# Minibinder variants against a Podarcis lilfordi UPAR/Ly6 domain-containing protein

Target, a UPAR/Ly6 domain-containing protein from Podarcis lilfordi (possibly a single domain of it): MAPKNQILLLAISAFLPLTSGDPLLCRDCTVTEEGCIGVEGSDRICIADPELESCNIVNAYEEGKLIWTKVGCGPKEACDTKQQVTKHIHVEYKCCEESKSSIGIDFCNDGL

Starting design, a 65-residue minibinder: QKLTPEQRIFRQAIVEELRKQEARGKDELNEELKNTKDPEERKEIKKRMKLLDSLFTGNIADVQQ

Folding the sequences together gives this model.
Amino acid sequence: MAPKNQILLLAISAFLPLTSGDPLLCRDCTVTEEGCIGVEGSDRICIADPELESCNIVNAYEEGKLIWTKVGCGPKEACDTKQQVTKHIHVEYKCCEESKSSIGIDFCNDGL
Amino acid sequence: QKLTPEQRIFRQAIVEELRKQEARGKDELNEELKNTKDPEERKEIKKRMKLLDSLFTGNIADVQQ
């Protein structure tokens, strides 16, 4: 029965890449005091791979003052971490993975 | 996409502020590097400098579009 079990495992593996539920859409921009500024030519949206990525917010602080926020798509491994980059600059990562498909397009990282 | 002259000036001002913030961080890390002799600690400071550069480069690219 090893060959039959081996075939089942391959079939399961083939389905795992095909677990293509709804794509996770995320807001994708740099947020400053003056607004959300994104890559030209995009609708300020990125698509997260739901298995490896999430929507995120990256907050950067200098001496405790928020200096910028970037929202986008990023690896799940970074979620809920804090990195001290310099003595005075640190970044914090927050993530969300819920698709909002009600009226209008609301991305989960639109207001974390 | 066409930027108005006002939008172009606004975006350039943001880029300048981002570069100032990054420059302050780089100066701090360079000072730490200057005062650090241990090779492994120096390697870690250089990793943090790369992280700083990566973070700000992405934001500057967004704004310069």
């Amino acid at each position: 029965m090893a060959p039959k079990n081996q075939i089942l495992l391959l079939a399961i593996s083939a389905f795992l890449p095909l677990t293509s539920g709804d794509p996770l859409l995320c807001r994708d921009c740099t947020v400053t005091e003056e607004g959300c500024i994104g890559v030209e030519g995009s609708d300020r949206i990125c698509i997260a791979d739901p298995e490896l990525e999430s929507c995120n917010i990256v907050n950067a602080y200098e001496e405790g003052k928020l200096i910028w926020t970037k929202v986008g798509c990023g690896p799940k491994e970074a979620c809920d971490t804090k990195q001290q980059v310099t003595k005075h600059i640190h970044v914090e990562y927050k993530c969300c993975e819920e698709s909002k498909s009600s009226i209008g397009i609301d991305f989960c990282n639109d207001g974390l | 996409q066409k930027l108005t002259p006002e939008q172009r000036i606004f975006r350039q001002a943001i880029v300048e502020e981002l570069r100032k913030q990054e420059a302050r961080g780089k100066d701090e890390l360079n000072e730490e590097l200057k005062n650090t002799k241990d090779p492994e600690e120096r390697k870690e400071i250089k990793k943090r400098m790369k992280l700083l550069d990566s973070l700000f480069t992405g934001n500057i690219a967004d704004v310069q579009q």

The site combines target strands bearing Thr30, Glu62, Ile67, Trp68, Lys70 and Val91 with loops spanning Thr32 to Glu40 and Val85 to His88. The binder lays two helices across it. All structures and binding effects described here are computed predictions, not measurements.

Variant 1. p.Gln21Asn ranks lower than the starting design. In helix 1, binder Gln21 rests against target Ile67. Asparagine keeps the amide but is one carbon shorter, so it may fall short of that surface; the variant has no reliable placement to confirm this.

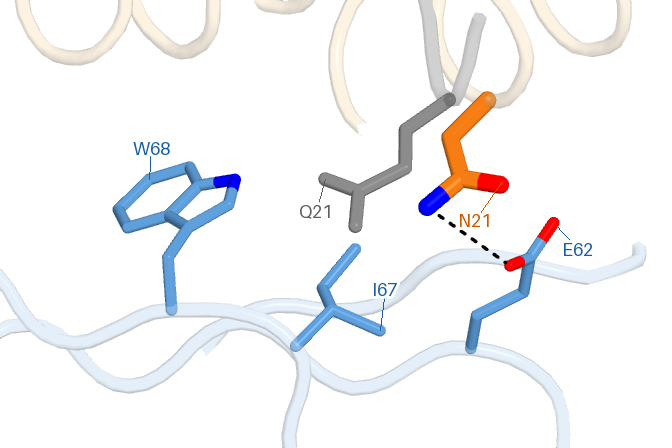
p.Gln21Asn near target Glu62, Ile67 and Trp68, with the old side chain gray, the new one orange and target residues blue. Here and below, any dashes link polar atoms that lie close in one sampled model; the text goes by what most predictions agree on, which may be fewer bonds.

Variant 2. p.Asp62Tyr/p.Val63Arg is predicted to be severely damaging. In helix 2, binder Asp62 hydrogen-bonds to target Thr30 and forms a salt bridge with Lys70, while binder Val63 grazes target Ile37. Losing the carboxylate and adding bulk could each explain why no dependable binding mode emerges.

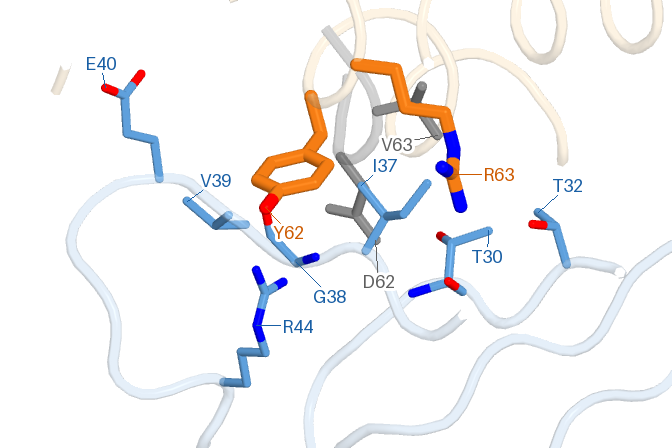
p.Asp62Tyr/p.Val63Arg laid onto the earlier pose, near target Thr30, Ile37 and Arg44.

Variant 3. For p.Gln1Asn/p.Val63Pro, the predicted effect is strongly negative. Binder Gln1 originally lies against target Glu40, and binder Val63 skims Ile37, but the variant's position is uncertain. Proline lacks a backbone NH and may distort the end of helix 2, although neither edit is tested alone.

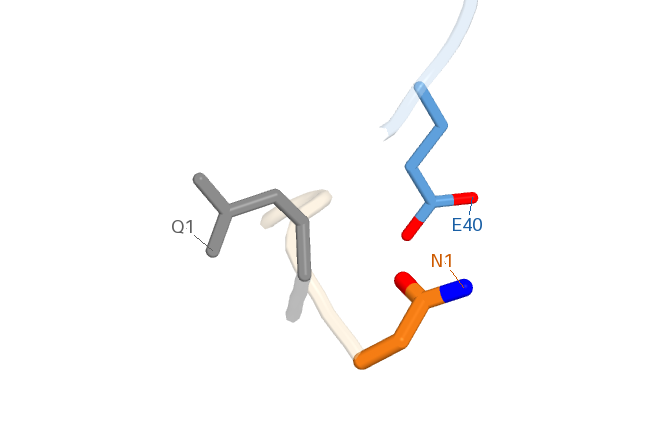
p.Gln1Asn laid onto the earlier pose, beside target Glu40.

Variant 4. p.Gln21Leu/p.Gln65Lys ranks much lower. The binder glutamines meet target Ile67 and Val39, respectively, and their replacements yield no trustworthy complex. Leucine could suit Ile67 but offers nothing polar to nearby target Glu62, while lysine adds charge to the binder's tail. Which matters is unresolved.

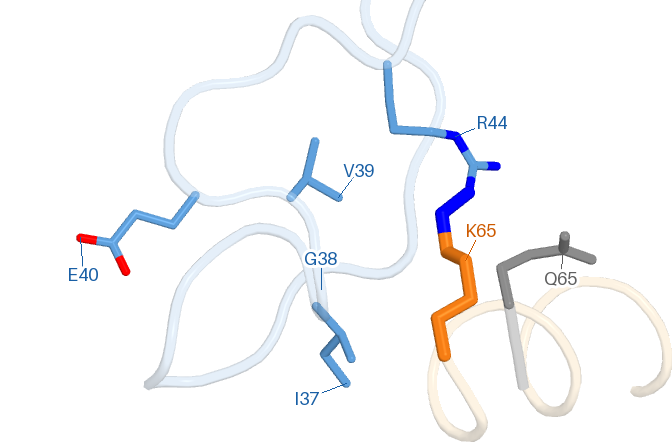
p.Gln65Lys beside target Ile37 to Glu40 and Arg44.

Variant 5. p.Gln65His is predicted to be advantageous and becomes the best design so far. The binder's last residue trades its contact with target Val39 for a light brush along Gly38, Val39 and Glu40. Such faint contacts do not explain the gain.

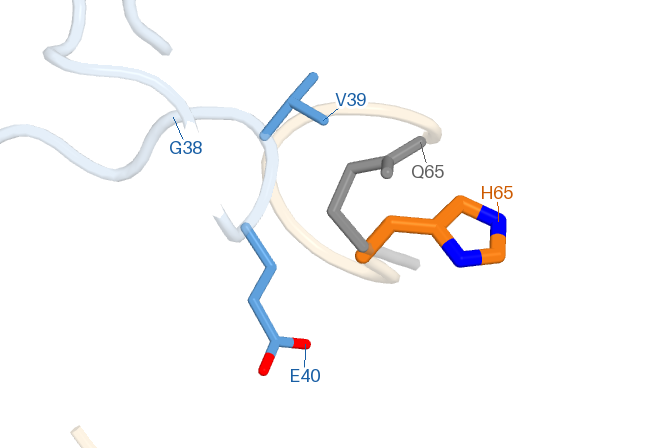
p.Gln65His beside target Gly38, Val39 and Glu40.

Variant 6. p.Phe10Tyr/p.Gln21His ranks higher, and both edits are carried forward. Binder Tyr10 sits against target Glu34, as phenylalanine did. Binder His21 retains the Ile67 contact and also leans on and hydrogen-bonds to target Glu62. Nearby, binder Arg24 gains a salt bridge with target Glu63 and a hydrogen bond to His88. A polar ring plausibly suits this mixed acidic and hydrophobic patch, but the two edits' contributions are not separated.

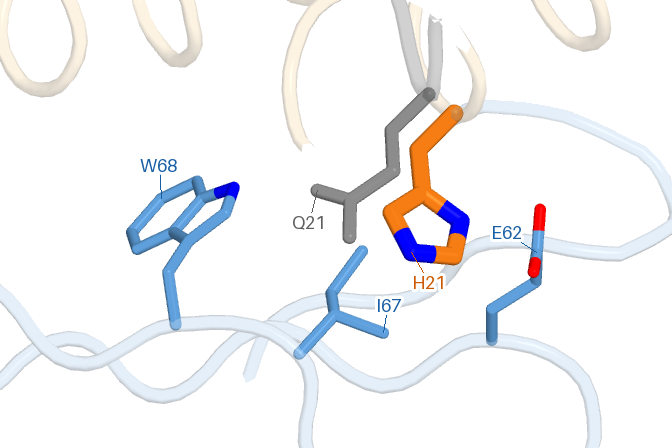
p.Gln21His among target Glu62, Ile67 and Trp68.

Variant 7. The predicted effect of p.Arg11Lys is strongly negative relative to variant 6. In helix 1, binder Arg11 pairs with target Glu34 and lies along Ile37; lysine instead hydrogen-bonds to the Gly38 backbone. Some contacts form elsewhere, but binder Arg24 leaves target His88 and binder Phe56 leaves target Ile89. Positive charge alone seems unable to replace arginine's reach and flat guanidinium group.

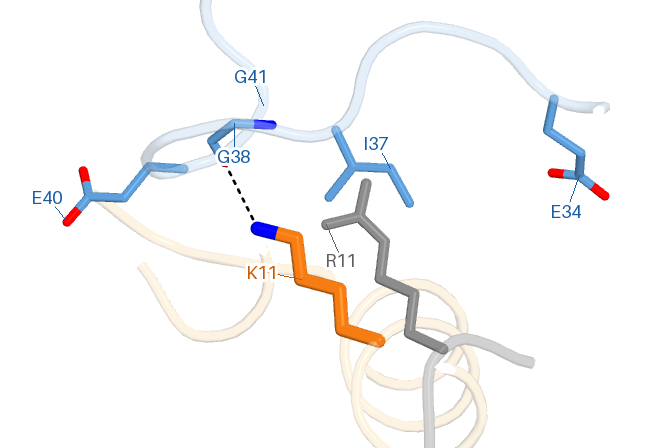
p.Arg11Lys near target Glu34, Ile37 and Gly38.

Variant 8. p.His21Ala/p.Asp62Glu is predicted to be damaging. Binder Ala21 loses the hydrogen bond to target Glu62 and only grazes Ile67. The binder's new glutamate keeps a Thr30 hydrogen bond and the Lys70 salt bridge, but gives up aspartate's bond to the Thr30 backbone and its close fit against Cys29, Thr30 and Gly38. It also lies near the like-charged target Asp28. Either edit could account for the decline.

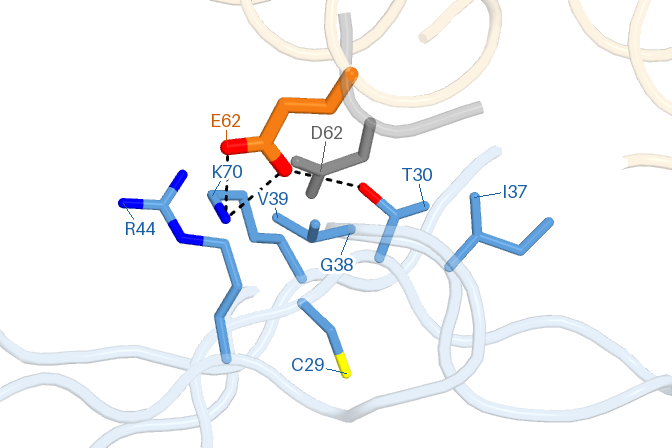
p.Asp62Glu near target Cys29, Thr30, Gly38 and Lys70.

Variant 9. With p.Glu28Gln/p.Gly58Ala the predicted effect is positive, giving a new best design so far. Binder Gln28 still meets target Thr86 and Lys87 and bonds to the Lys87 backbone, but loses the His88 hydrogen bond. Binder Ala58 reaches target Lys70, whereas glycine only skimmed Thr30; alanine may also steady helix 2. Binder Arg24 lets go of target Glu63 and His88, suggesting those contacts are dispensable.

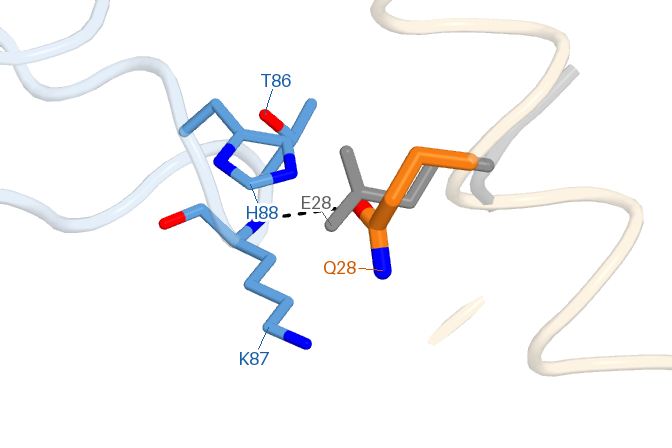
p.Glu28Gln beside target Thr86, Lys87 and His88.

Variant 10. p.Arg24Ile/p.Leu55Val ranks far lower than variant 9. Binder Arg24 forms a salt bridge with target Glu62, and binder Leu55 covers target Trp68. The variant cannot be placed reliably. Isoleucine cannot pair with an acid, valine has less reach than leucine, and branching next to the backbone may weaken both helices.

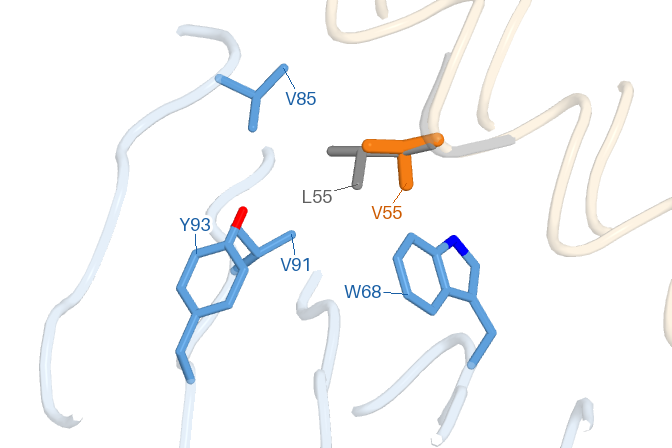
p.Leu55Val laid onto the earlier pose, near target Trp68, Val85, Val91 and Tyr93.

Variant 11. p.Ala58Ile is predicted to be highly damaging. Despite its size, isoleucine makes only glancing contact with target Lys70, where alanine sat closely. Binder Asn59 also loses Lys70, and binder Gln28 loses target Lys87. The branched side chain may shift how the helices sit.

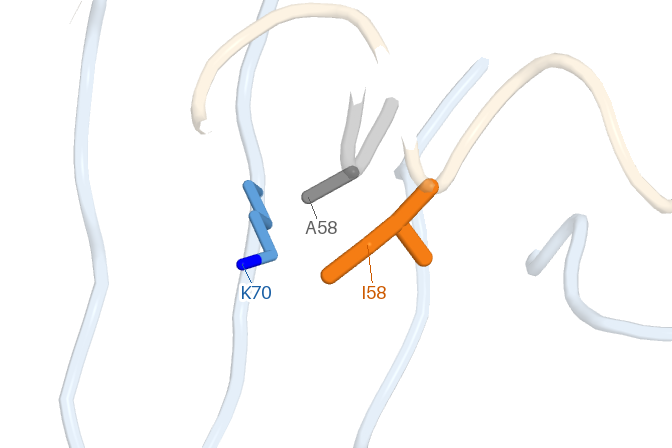
p.Ala58Ile beside target Lys70.

Variant 12. p.Leu52Met has a large negative predicted effect. From helix 2, binder Leu52 nestles against target Val85 and Thr86, whereas the methionine variant has no credible docked arrangement. Both side chains are hydrophobic, so leucine's shape and lower flexibility may be what count.

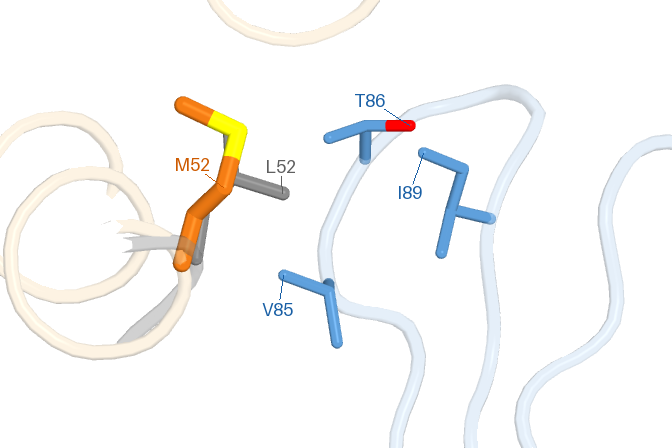
p.Leu52Met laid onto the earlier pose, near target Val85, Thr86 and Ile89.

Variant 13. p.Arg11Val/p.Asp62Ile ranks much lower. The binder adopts a different orientation: its Val11 makes no lasting contact where arginine met target Ile37, and its Ile62 lands on target Glu77, Ala78 and Gln83. Isoleucine cannot reproduce aspartate's polar bonds to Thr30 and Lys70, so the pair probably removes anchors that position the binder.

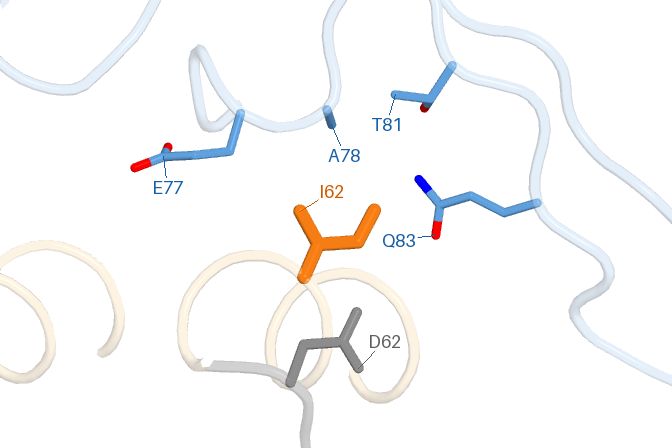
p.Asp62Ile near target Glu77, Ala78, Thr81 and Gln83, with the old binder laid onto the new pose.

Variant 14. p.Leu18Tyr/p.Asn59Ala ranks higher than variant 9 and takes over as the best design so far. Binder Tyr18 keeps leucine's contact with target Trp68 and extends to Thr30. Binder Ala59 stays against Trp68 and hydrogen-bonds to Thr30 through its backbone, though binder residues 58 and 59 both lose target Lys70. Shrinking one side chain may make room for the other's ring, so the gain belongs to the pair.

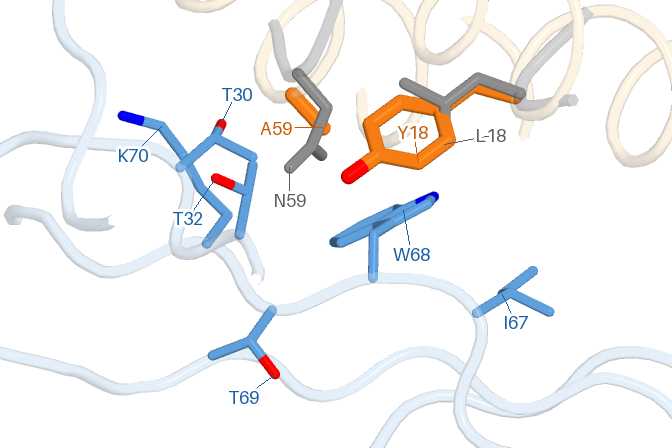
p.Leu18Tyr/p.Asn59Ala around target Thr30, Trp68 and Lys70.

Variant 15. p.Arg11Lys/p.Leu51Val is predicted to be very damaging. Binder Lys11 only brushes target Ile37, where arginine made firm contact, while binder Val51 keeps leucine's contact with target Val85. Binder Gln28 shifts from target Lys87 to Thr86 and His88, and binder Phe56 again loses target Ile89. Given variant 7, lysine may suffice to explain the drop, leaving valine's effect unknown.

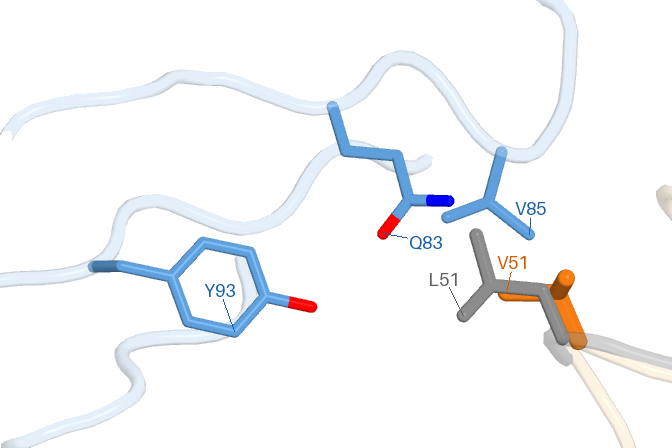
p.Leu51Val near target Gln83, Val85 and Tyr93.

Variant 16. For p.His21Gln/p.His65Gln, the predicted effect is negative. Both positions return to their starting residues. Binder Gln21 holds target Ile67 but loses the Glu62 hydrogen bond, and binder Gln65 only grazes target Glu40, against which histidine rested. This agrees with variants 5 and 6 without showing which histidine matters more.

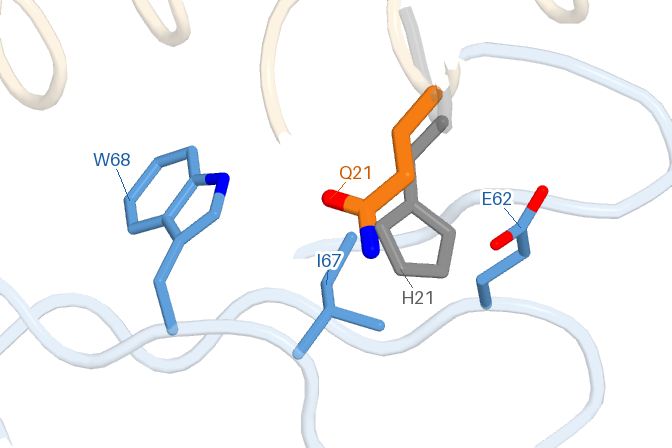
p.His21Gln among target Glu62, Ile67 and Trp68.

The best design overall is variant 14, which ranks far higher than the start and has a confidently predicted interface. It carries p.Phe10Tyr/p.Leu18Tyr/p.Gln21His/p.Glu28Gln/p.Gly58Ala/p.Asn59Ala/p.Gln65His.

Final design: QKLTPEQRIYRQAIVEEYRKHEARGKDQLNEELKNTKDPEERKEIKKRMKLLDSLFTAAIADVQH

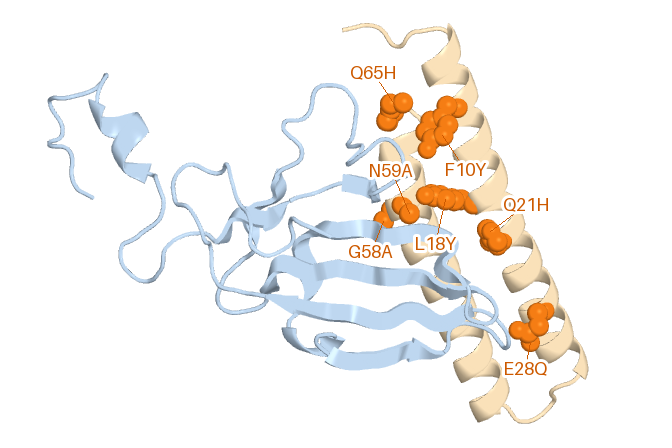
The final complex, with the target pale blue, the binder pale orange and side chains that differ from the start as orange spheres.

The predictions favor a hydrophobic center, with binder Tyr18, Leu55, Phe56 and Ala59 around target Trp68, and binder Leu51 and Leu52 against target Val85. Around it they favor specific polar partners: binder His21 and Arg24 for target Glu62, Gln28 for the Lys87 backbone, and a short carboxylate, Asp62, for Thr30 and Lys70. They also favor arginine at binder position 11 beside target Ile37, a small alanine at 58 and histidine at 65. Many of these preferences rest on paired edits or untested contacts.

The clearest things to avoid, each predicted to be damaging alone, are lysine at binder position 11, asparagine at 21, methionine at 52 and isoleucine at 58. Every variant replacing binder Asp62 also ranks lower, though always alongside another edit. On this target, keeping a residue's charge or hydrophobicity often appears insufficient unless its length and shape also fit.